An antibody Fv against a NIPSNAP domain protein

The target was a NIPSNAP domain-containing protein from Pseudomonadota, possibly a single domain of it. Its sequence was: MIVDLRTYTMVPGRLNAFLELYEREGLPIQKRHLGNLIGYFVTETGTHNQVVHMWGYESAADREQRRTAMEKDPEWIAYRKKSAEAGNVQHQCNKLLRSTSFSPL

The binder was an antibody Fv, which began as: VH: QVQLQQWGAGLLKPSETLSLTCGVYGESIRRHLWSWVRQPPGKRLEWIGEIFSSGSTYYHPSLKSRVTISLDMSKNQFSLNLTSVTAADTAVYFCARVQTRRGWSFDPWGQGTLVTVSS VL: DIQMTQSPSFVSASVGDRVTITCRASQGVNRWLAWYQQKPGKAPKLVIYAASSLQSGVPSRFSGSGSGTEFTLTISSLQPEDFATYYCQHSYRDYSFGQGTKLEIK

Modelled complex:
């Protein structure tokens, strides 16, 4: 399994606004396309104003297909435009991870 | 606490449009994701589609060309329209709330409306 | 489309029996599986969500387990009110339901 671990750092004070917009308008679309949400977390210590979320895929090709379909979805495009205009996200990065033989995932 | 009550015509002729409404009581429809599901007599439940509080919709591919789900924010209601009905559309139709925080499960459900498409 | 297949289709059991119902998905659905109870003429009632979590107000004799492609619903000691049809449902990308398992009194 391939895991896409995504880390978004919000502008200080904008975390709740991000989460509210995402849960209402972004999450349903993203879940429909990507399917396997492993978890969605807010940091308690370390870098504040940050979410960490992970999506699982069968392969890198599976991730490509699912994300490409999502990126072409007019509803996702509209969400991304609204999210960009809201200006809540300051920085984002990701790591693509593969399971070890002893990993439960 | 949250209750769903549904209404609409239960007897249709082929080619007519099925129209059902679901009223949401005890909570705002802006807070959740809403769905229609049907159950043909003696058969499994079939998901029809869903509508987000934003107005965005997602429909089962086999019904997409005939189905419309809509919100009415002022009445705290959502509705189902299914055009060009046939005998195959005879079923009990349910509205339901989708629980994003509980595994995208359906709770609560409306009481159900039997829709019969006559010959 | 992810197809959901339940087994058995029918269970004949007595009050106090332990009953296990199986649901299999044609593709992995992670833990995105729910179980519903439906009595004749009524809407389905949510019993289990996210494979193993008990819905509020549902008796603790109900339990769910599994992940990926194979899931079970267990009623540890059957009560008279438990005679109904049970459906599994995945919510991985969209939603589909199993064909149902009718639980009848022996």
């Amino acid at each position: 399994m391939i895991v896409d671990l995504r880390t978004y750092t919000m502008v200080p004070g904008r975390l709740n606004a991000f989460l509210e917009l995402y849960e209402r308008e972004g999450l349903p679309i993203q879940k429909r396309h990507l399917g396997n949400l492993i978890g969605y977390f807010v940091t308690e210590t370390g870098t504040h104003n940050q979410v960490v979320h992970m999506w699982g895929y069968e392969s890198a090709a599976d991730r490509e297909q699912r994300r490409t379909a999502m990126e072409k979805d007019p509803e996702w495009i509209a969400y991304r435009k609204k999210s960009a205009e809201a200006g809540n996200v300051q920085h984002q990065c990701n790591k693509l991870l593969r399971s070890t033989s002893f990993s439960p995932l | 606490q949250v209750q769903l009550q549904q209404w609409g015509a239960g007897l249709l002729k082929p080619s007519e449009t099925l129209s059902l409404t679901c009223g949401v009581y005890g909570e705002s429809i802006r807070r959740h994701l809403w769905s229609w599901v049907r159950q043909p007599p003696g058969k499994r439940l079939e998901w029809i589609g869903e509508i987000f509080s934003s107005g965005s919709t997602y429909y089962h591919p086999s019904l997409k060309s005939r189905v419309t789900i809509s919100l009415d924010m002022s009445k705290n209601q959502f509705s189902l329209n299914l055009t060009s009905v046939t005998a195959a559309d005879t079923a009990v139709y349910f509205c339901a709330r989708v629980q994003t925080r509980r595994g995208w499960s359906f709770d609560p459900w409306g009481q159900g409306t039997l829709v019969t498409v006559s010959s | 489309d992810i197809q959901m297949t339940q087994s058995p289709s029918f269970v004949s059991a007595s009050v106090g029996d332990r009953v296990t119902i199986t649901c299999r998905a044609s593709q992995g659905v992670n833990r995105w599986l729910a179980w519903y109870q439906q009595k004749p003429g009524k809407a389905p009632k949510l019993v289990i969500y996210a494979a193993s979590s008990l819905q509020s107000g549902v008796p603790s004799r109900f339990s769910g387990s599994g992940s990926g492609t194979e899931f079970t619903l267990t009623i540890s000691s059957l009560q008279p009110e438990d005679f109904a049809t049970y459906y599994c449902q995945h919510s991985y990308r969209d939603y589909s339901f199993g064909q149902g398992t009718k639980l009848e009194i022996k």

The site centred on a helical stretch from Glu23 to Leu34, where charged side chains surrounded the nonpolar Leu27, Pro28 and Ile29. It extended to the loop from Gly35 to Leu37 and to Arg66, Asp73 and Glu75. Target residues carry no prefix, while H: and L: mark the binder's heavy and light chains, each numbered sequentially. All structures and binding effects were predicted by computation, and none was measured. Each round mutated the best design so far, called the parent.

The first round combined H:Arg30→Lys with L:Asn30→Ser and was predicted to impair binding. H:Arg30 had only grazed Arg24, whereas L:Asn30 had rested against Asn36 and hydrogen-bonded to it. The variant could not be placed reliably on the target, so its contacts were unknown. Serine may have been too short to reach Asn36, although the effects of the two mutations could not be separated.

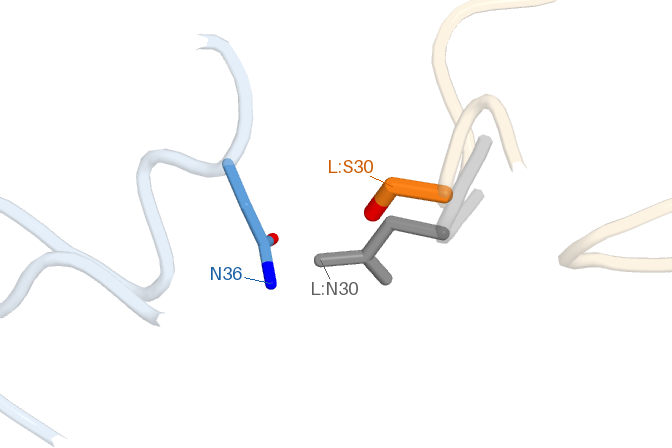
L:Asn30→Ser beside Asn36, with the old side chain gray, the new one orange and target residues blue, as in all close-ups. Each close-up shows one of several predicted models, with close polar atoms joined by dashes; only those that persist from model to model count as bonds in the text.

With H:Val98→Gln and L:Arg93→Thr, the modelled interaction got weaker. H:Val98 had made no steady contact with the target, but L:Arg93 had lain against Arg32, Gly35 and Arg66. Threonine removed a positive charge from beside Arg66, which might seem favorable, yet it also shortened the side chain considerably. No dependable binding geometry emerged to show whether lost reach or the heavy-chain change was responsible.

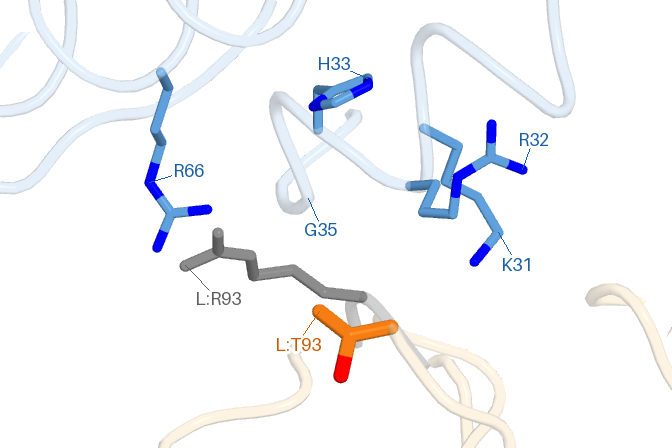
L:Arg93→Thr with Lys31, Arg32, His33, Gly35 and Arg66 of the target.

The next round paired H:Ser56→Thr with L:Arg93→Trp, and the predicted effect was negative. H:Ser56 had touched Glu75, and threonine added a methyl group at that position. Tryptophan offered bulk at L:93, but a rigid ring may fit poorly where a flexible arginine had run past Arg32 and Gly35. This remained conjecture, since the variant's position on the target was uncertain.

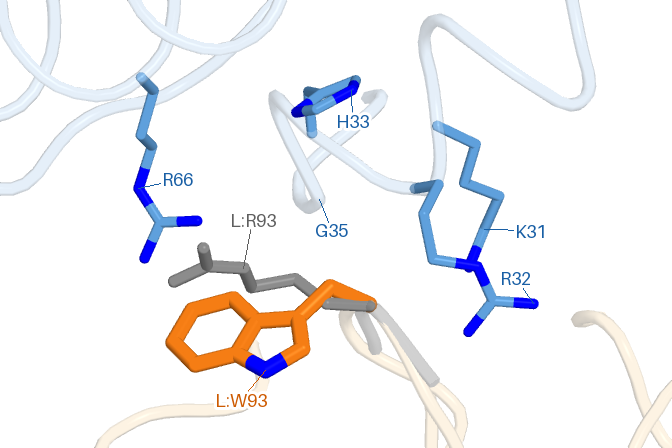
L:Arg93→Trp near Arg32, Gly35 and Arg66 of the target.

Together, H:Phe52→Leu and L:Arg31→Lys were predicted to improve binding. Phenylalanine had contacted Pro28, while the smaller leucine reached Glu25, Pro28 and Ile29, suggesting that a branched aliphatic side chain fitted better between the helical turns. L:Arg31 had brushed Ile38, and its replacement held no steady contact. Elsewhere, H:Leu33 met Pro28, and L:Arg93 gained hydrogen bonds to the backbone of Arg32 and His33. Packing was lost between H:Trp104 and Pro28, L:Asn30 and Asn36, and L:Arg93 and Arg66. The leucine offered a plausible explanation but was not tested alone, and both mutations passed into the new parent.

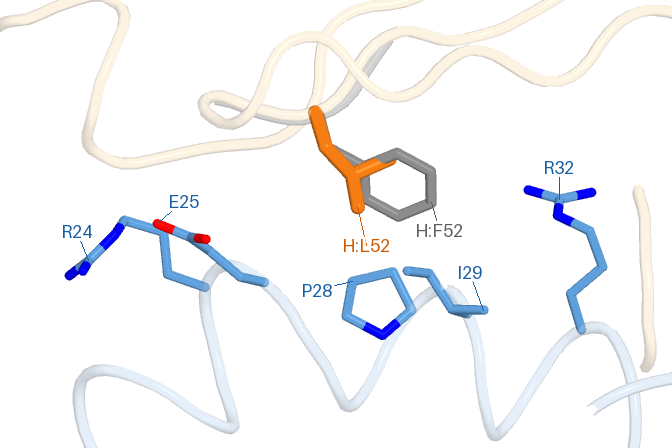
H:Phe52→Leu with Arg24, Glu25, Pro28, Ile29 and Arg32 of the target.

The single mutation H:Leu33→Phe was expected to hurt. Leucine had touched Pro28, and phenylalanine touched both Pro28 and Arg24, while H:Trp104 regained Pro28. However, H:Leu52 and H:Tyr58 both lost Ile29, and H:Tyr58 lost a hydrogen bond to Asp73. The larger ring seemed to gain its contact at the expense of neighboring residues, and the parent was kept.

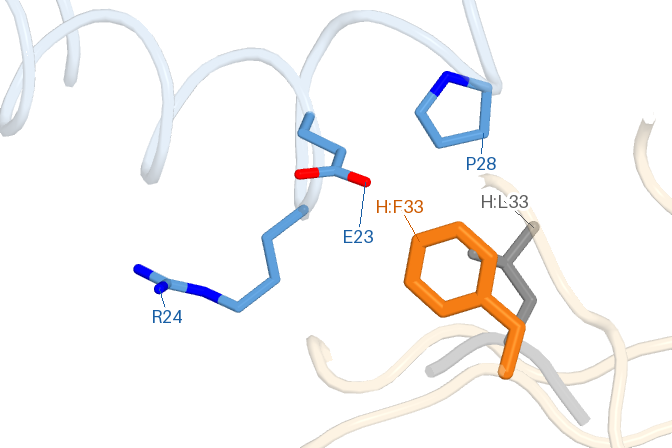
H:Leu33→Phe beside Glu23, Arg24 and Pro28 of the target.

H:Ser53→Asp and L:Ser91→His came next, and the modelled interaction got much weaker. H:Ser53 had sat against Arg24, and L:Ser91 had hydrogen-bonded through its backbone to Lys31. Aspartate might have paired with Arg24, but that residue was flanked by the acidic Glu23 and Glu25. Histidine, for its part, might have crowded the close approach needed for a backbone bond. Without a credible model of the complex, neither explanation could be confirmed.

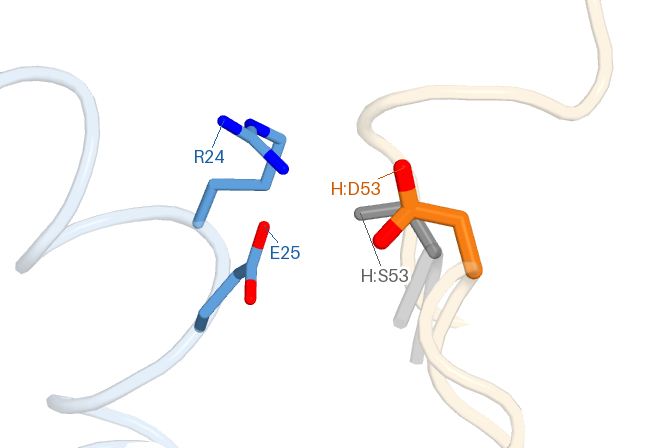
H:Ser53→Asp next to Arg24 and Glu25 of the target.

For H:Thr100→Gly with L:Arg93→Lys, the predicted effect was strongly negative. In the parent, H:Thr100 hydrogen-bonded to Glu23, and L:Arg93 bonded to the backbone of Arg32 and His33 while touching Gly35. The variant had no well-defined placement. Glycine removed a hydroxyl and probably loosened the loop. Lysine kept the charge but lacked the flat guanidinium group that lets arginine bridge neighboring carbonyls, so either change could have been costly.

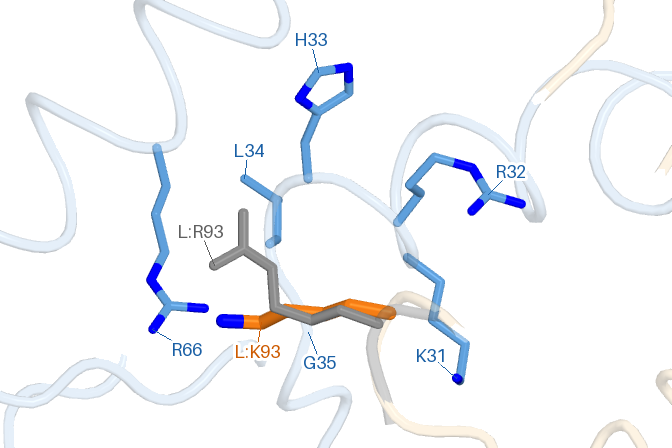
L:Arg93→Lys laid onto the parent's pose, with target residues Lys31 to Gly35 and Arg66.

A round carrying H:Tyr58→Met and L:Arg93→Ala was predicted to impair binding severely. H:Tyr58 had lain against Ile29 and Arg32 and hydrogen-bonded to Asp73, and methionine supplied neither its ring nor its hydroxyl. Alanine could not reproduce the arginine's bonds to the target backbone. The combined losses probably outweighed any relief of repulsion from Arg66, though the new contacts could not be established.

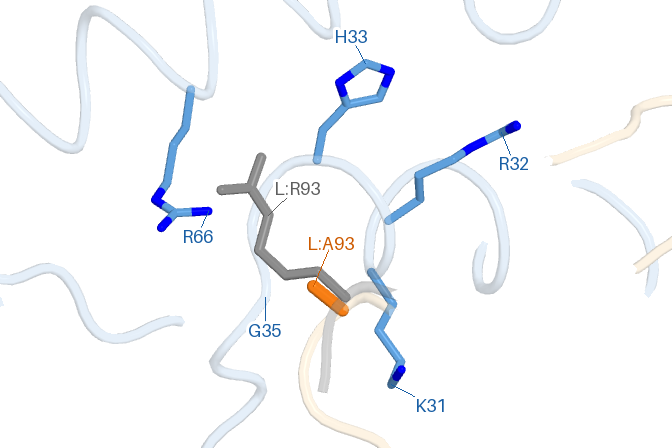
L:Arg93→Ala among Arg32, His33, Gly35 and Arg66 of the target.

The adjacent mutations H:Trp104→Ser and H:Ser105→Thr were expected to hurt greatly. The tryptophan had covered Leu27 and Lys31, whereas H:Ser105 had no lasting contact. An indole suits both a leucine and the hydrocarbon stem of a lysine, and serine offers almost none of that surface. Loss of the ring was the likelier cause, but the variant yielded no trustworthy arrangement to inspect.

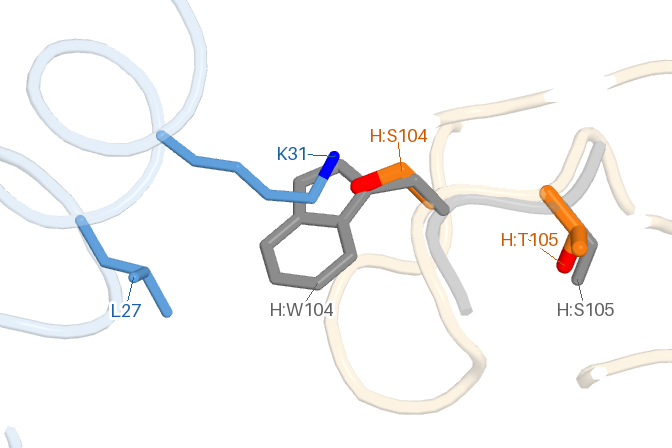
H:Trp104→Ser and H:Ser105→Thr laid onto the parent's pose, with Leu27 and Lys31 of the target.

When L:Trp32→Tyr was made alone, the modelled interaction got stronger. Tyrosine kept the tryptophan's contact with Lys31 and added a hydrogen bond to the backbone of Leu37. A ring tipped with a hydroxyl apparently suited this junction of helix and loop. The gain came despite the loss of the salt bridge from H:Glu50 to Arg32 and of the contacts of H:Tyr58 with Ile29 and Asp73, while L:Arg93 returned to Arg66. This variant became the parent.

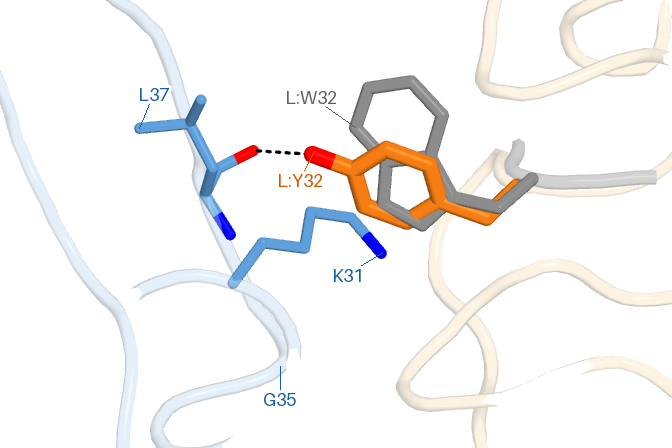
L:Trp32→Tyr with Lys31, Gly35 and Leu37 of the target.

The reversion H:Leu52→Phe, together with H:Trp104→Tyr, had a large negative predicted effect. The leucine had contacted Glu25 and Pro28 in this parent, and the tryptophan Leu27 and Lys31. How the variant would sit was unresolved. Phenylalanine had been accommodated in the starting design, which hinted that tyrosine was an inadequate substitute at H:104, but both changes may have contributed.

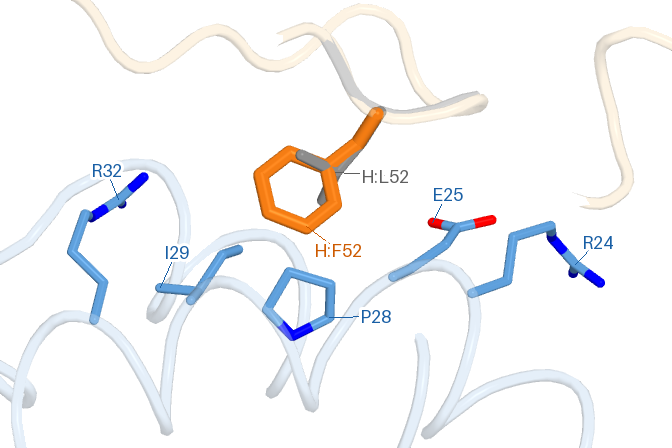
H:Leu52→Phe laid onto the parent's pose, near Glu25, Pro28, Ile29 and Arg32 of the target.

H:Arg101→Tyr and L:Tyr32→Leu were predicted to impair binding sharply. H:Arg101 had leaned on Glu23 and formed a salt bridge with it, which a neutral tyrosine could not replace. Leucine lacked the ring and hydroxyl with which L:Tyr32 had met Lys31 and Leu37. No reliable complex was obtained, plausibly because polar interactions were removed at both ends of the helix.

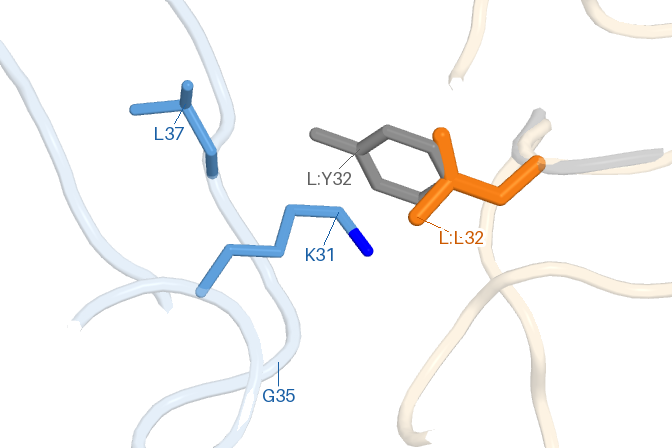
L:Tyr32→Leu laid onto the parent's pose, with Lys31, Gly35 and Leu37 of the target.

The pairing of H:Leu33→Val with L:Ser91→Asp was expected to hurt. Valine still touched Pro28, and aspartate kept the backbone bond to Lys31. H:Glu50 regained its salt bridge with Arg32, and H:Tyr58 its contacts with Ile29 and Asp73. Against this, packing lapsed between H:Leu52 and Glu25, H:Arg101 and Glu23, and L:Arg93 and Arg32. This mixed exchange did not clearly explain the result, and neither mutation was retained.

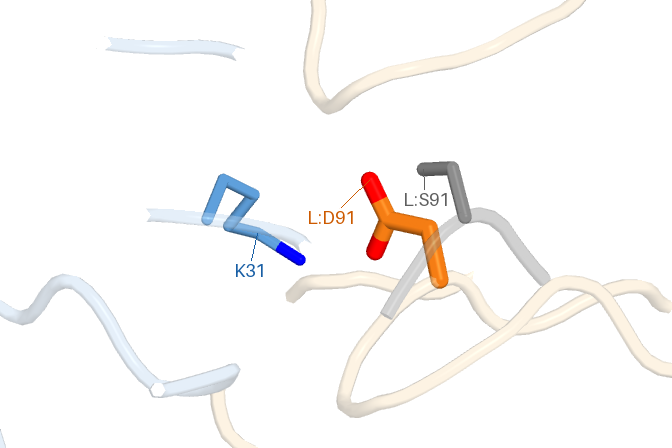
L:Ser91→Asp beside Lys31 of the target.

With L:Asp94→Gly and L:Tyr95→Phe, the predicted effect was positive. Neither old residue had steadily contacted the target, and both new ones only brushed Arg32. H:Glu50 recovered its salt bridge with Arg32, and H:Tyr58 again met Ile29 and hydrogen-bonded to Asp73, while H:Leu33 and H:Arg101 lost packing against Pro28 and Glu23, respectively. Removing a charge and a hydroxyl may have let the loops settle around Arg32. The same contacts had returned in the previous round, however, so they could not be the whole explanation. Both mutations were carried forward.

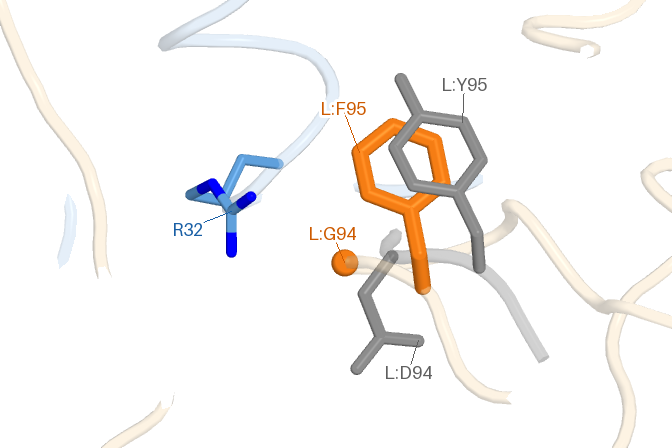
L:Asp94→Gly and L:Tyr95→Phe near Arg32 of the target.

On combining H:Leu52→Phe with H:Arg101→Met, the modelled interaction got far weaker. The leucine had spanned Glu25, Pro28 and Ile29, and the arginine had paired with Glu23. Methionine preserved much of arginine's length but none of its charge. A lost salt bridge and a poorer fit against the helix were both reasonable causes, and the variant's uncertain placement left them undistinguished.

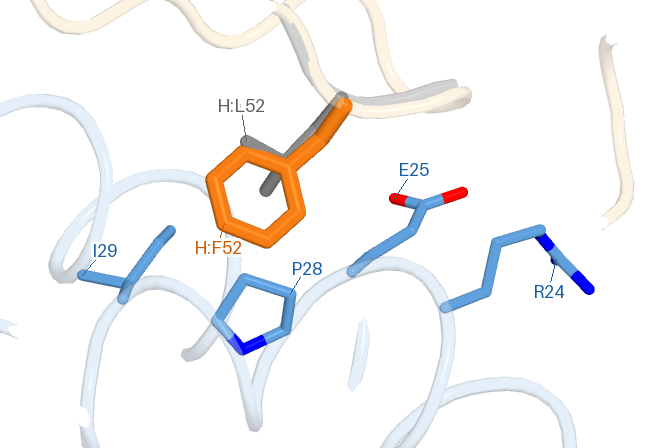
H:Leu52→Phe laid onto the parent's pose, with Arg24, Glu25, Pro28 and Ile29 of the target.

The best design carried H:Phe52→Leu, L:Arg31→Lys, L:Trp32→Tyr, L:Asp94→Gly and L:Tyr95→Phe. It was predicted to bind far better than the starting Fv, and its interface was modelled with confidence. Its sequence was: VH: QVQLQQWGAGLLKPSETLSLTCGVYGESIRRHLWSWVRQPPGKRLEWIGEILSSGSTYYHPSLKSRVTISLDMSKNQFSLNLTSVTAADTAVYFCARVQTRRGWSFDPWGQGTLVTVSS VL: DIQMTQSPSFVSASVGDRVTITCRASQGVNKYLAWYQQKPGKAPKLVIYAASSLQSGVPSRFSGSGSGTEFTLTISSLQPEDFATYYCQHSYRGFSFGQGTKLEIK

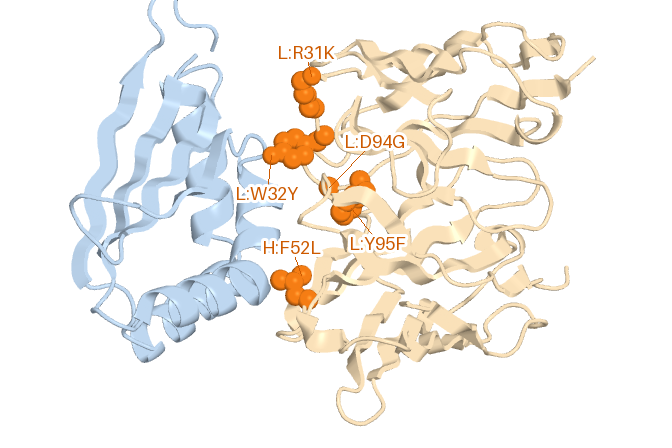
The final complex, with the target pale blue, the binder pale orange and side chains that differed from the start as orange spheres.

Overall, the predictions favored a binder that covered the nonpolar face of the helix with closely fitting side chains. These were a branched leucine at H:52 against Pro28 and Ile29, a broad tryptophan at H:104 over Leu27, Pro28 and Lys31, and a tyrosine at H:58 that met Ile29 and Arg32 while bonding to Asp73. Complementary charges bordered this patch, with H:Arg101 facing Glu23 and H:Glu50 facing Arg32. On the light chain, the predictions favored hydrogen bonds to the end of the helix and the following loop, from L:Ser91 and L:Tyr92 to Lys31, L:Arg93 to His33, L:Asn30 to Asn36 and L:Tyr32 to Leu37. Glycine and phenylalanine were preferred as a pair at L:94 and L:95.

The clearest predicted preferences, each isolated by a single mutation, were tyrosine over tryptophan at L:32 and leucine over phenylalanine at H:33. Paired mutations argued less directly against shrinking H:Trp104, neutralizing H:Arg101, restoring phenylalanine at H:52, or putting larger or charged residues in place of H:Ser53 and L:Ser91. They also favored keeping L:Arg93 despite its nearness to Arg66, since every variant that replaced it was predicted to bind less well.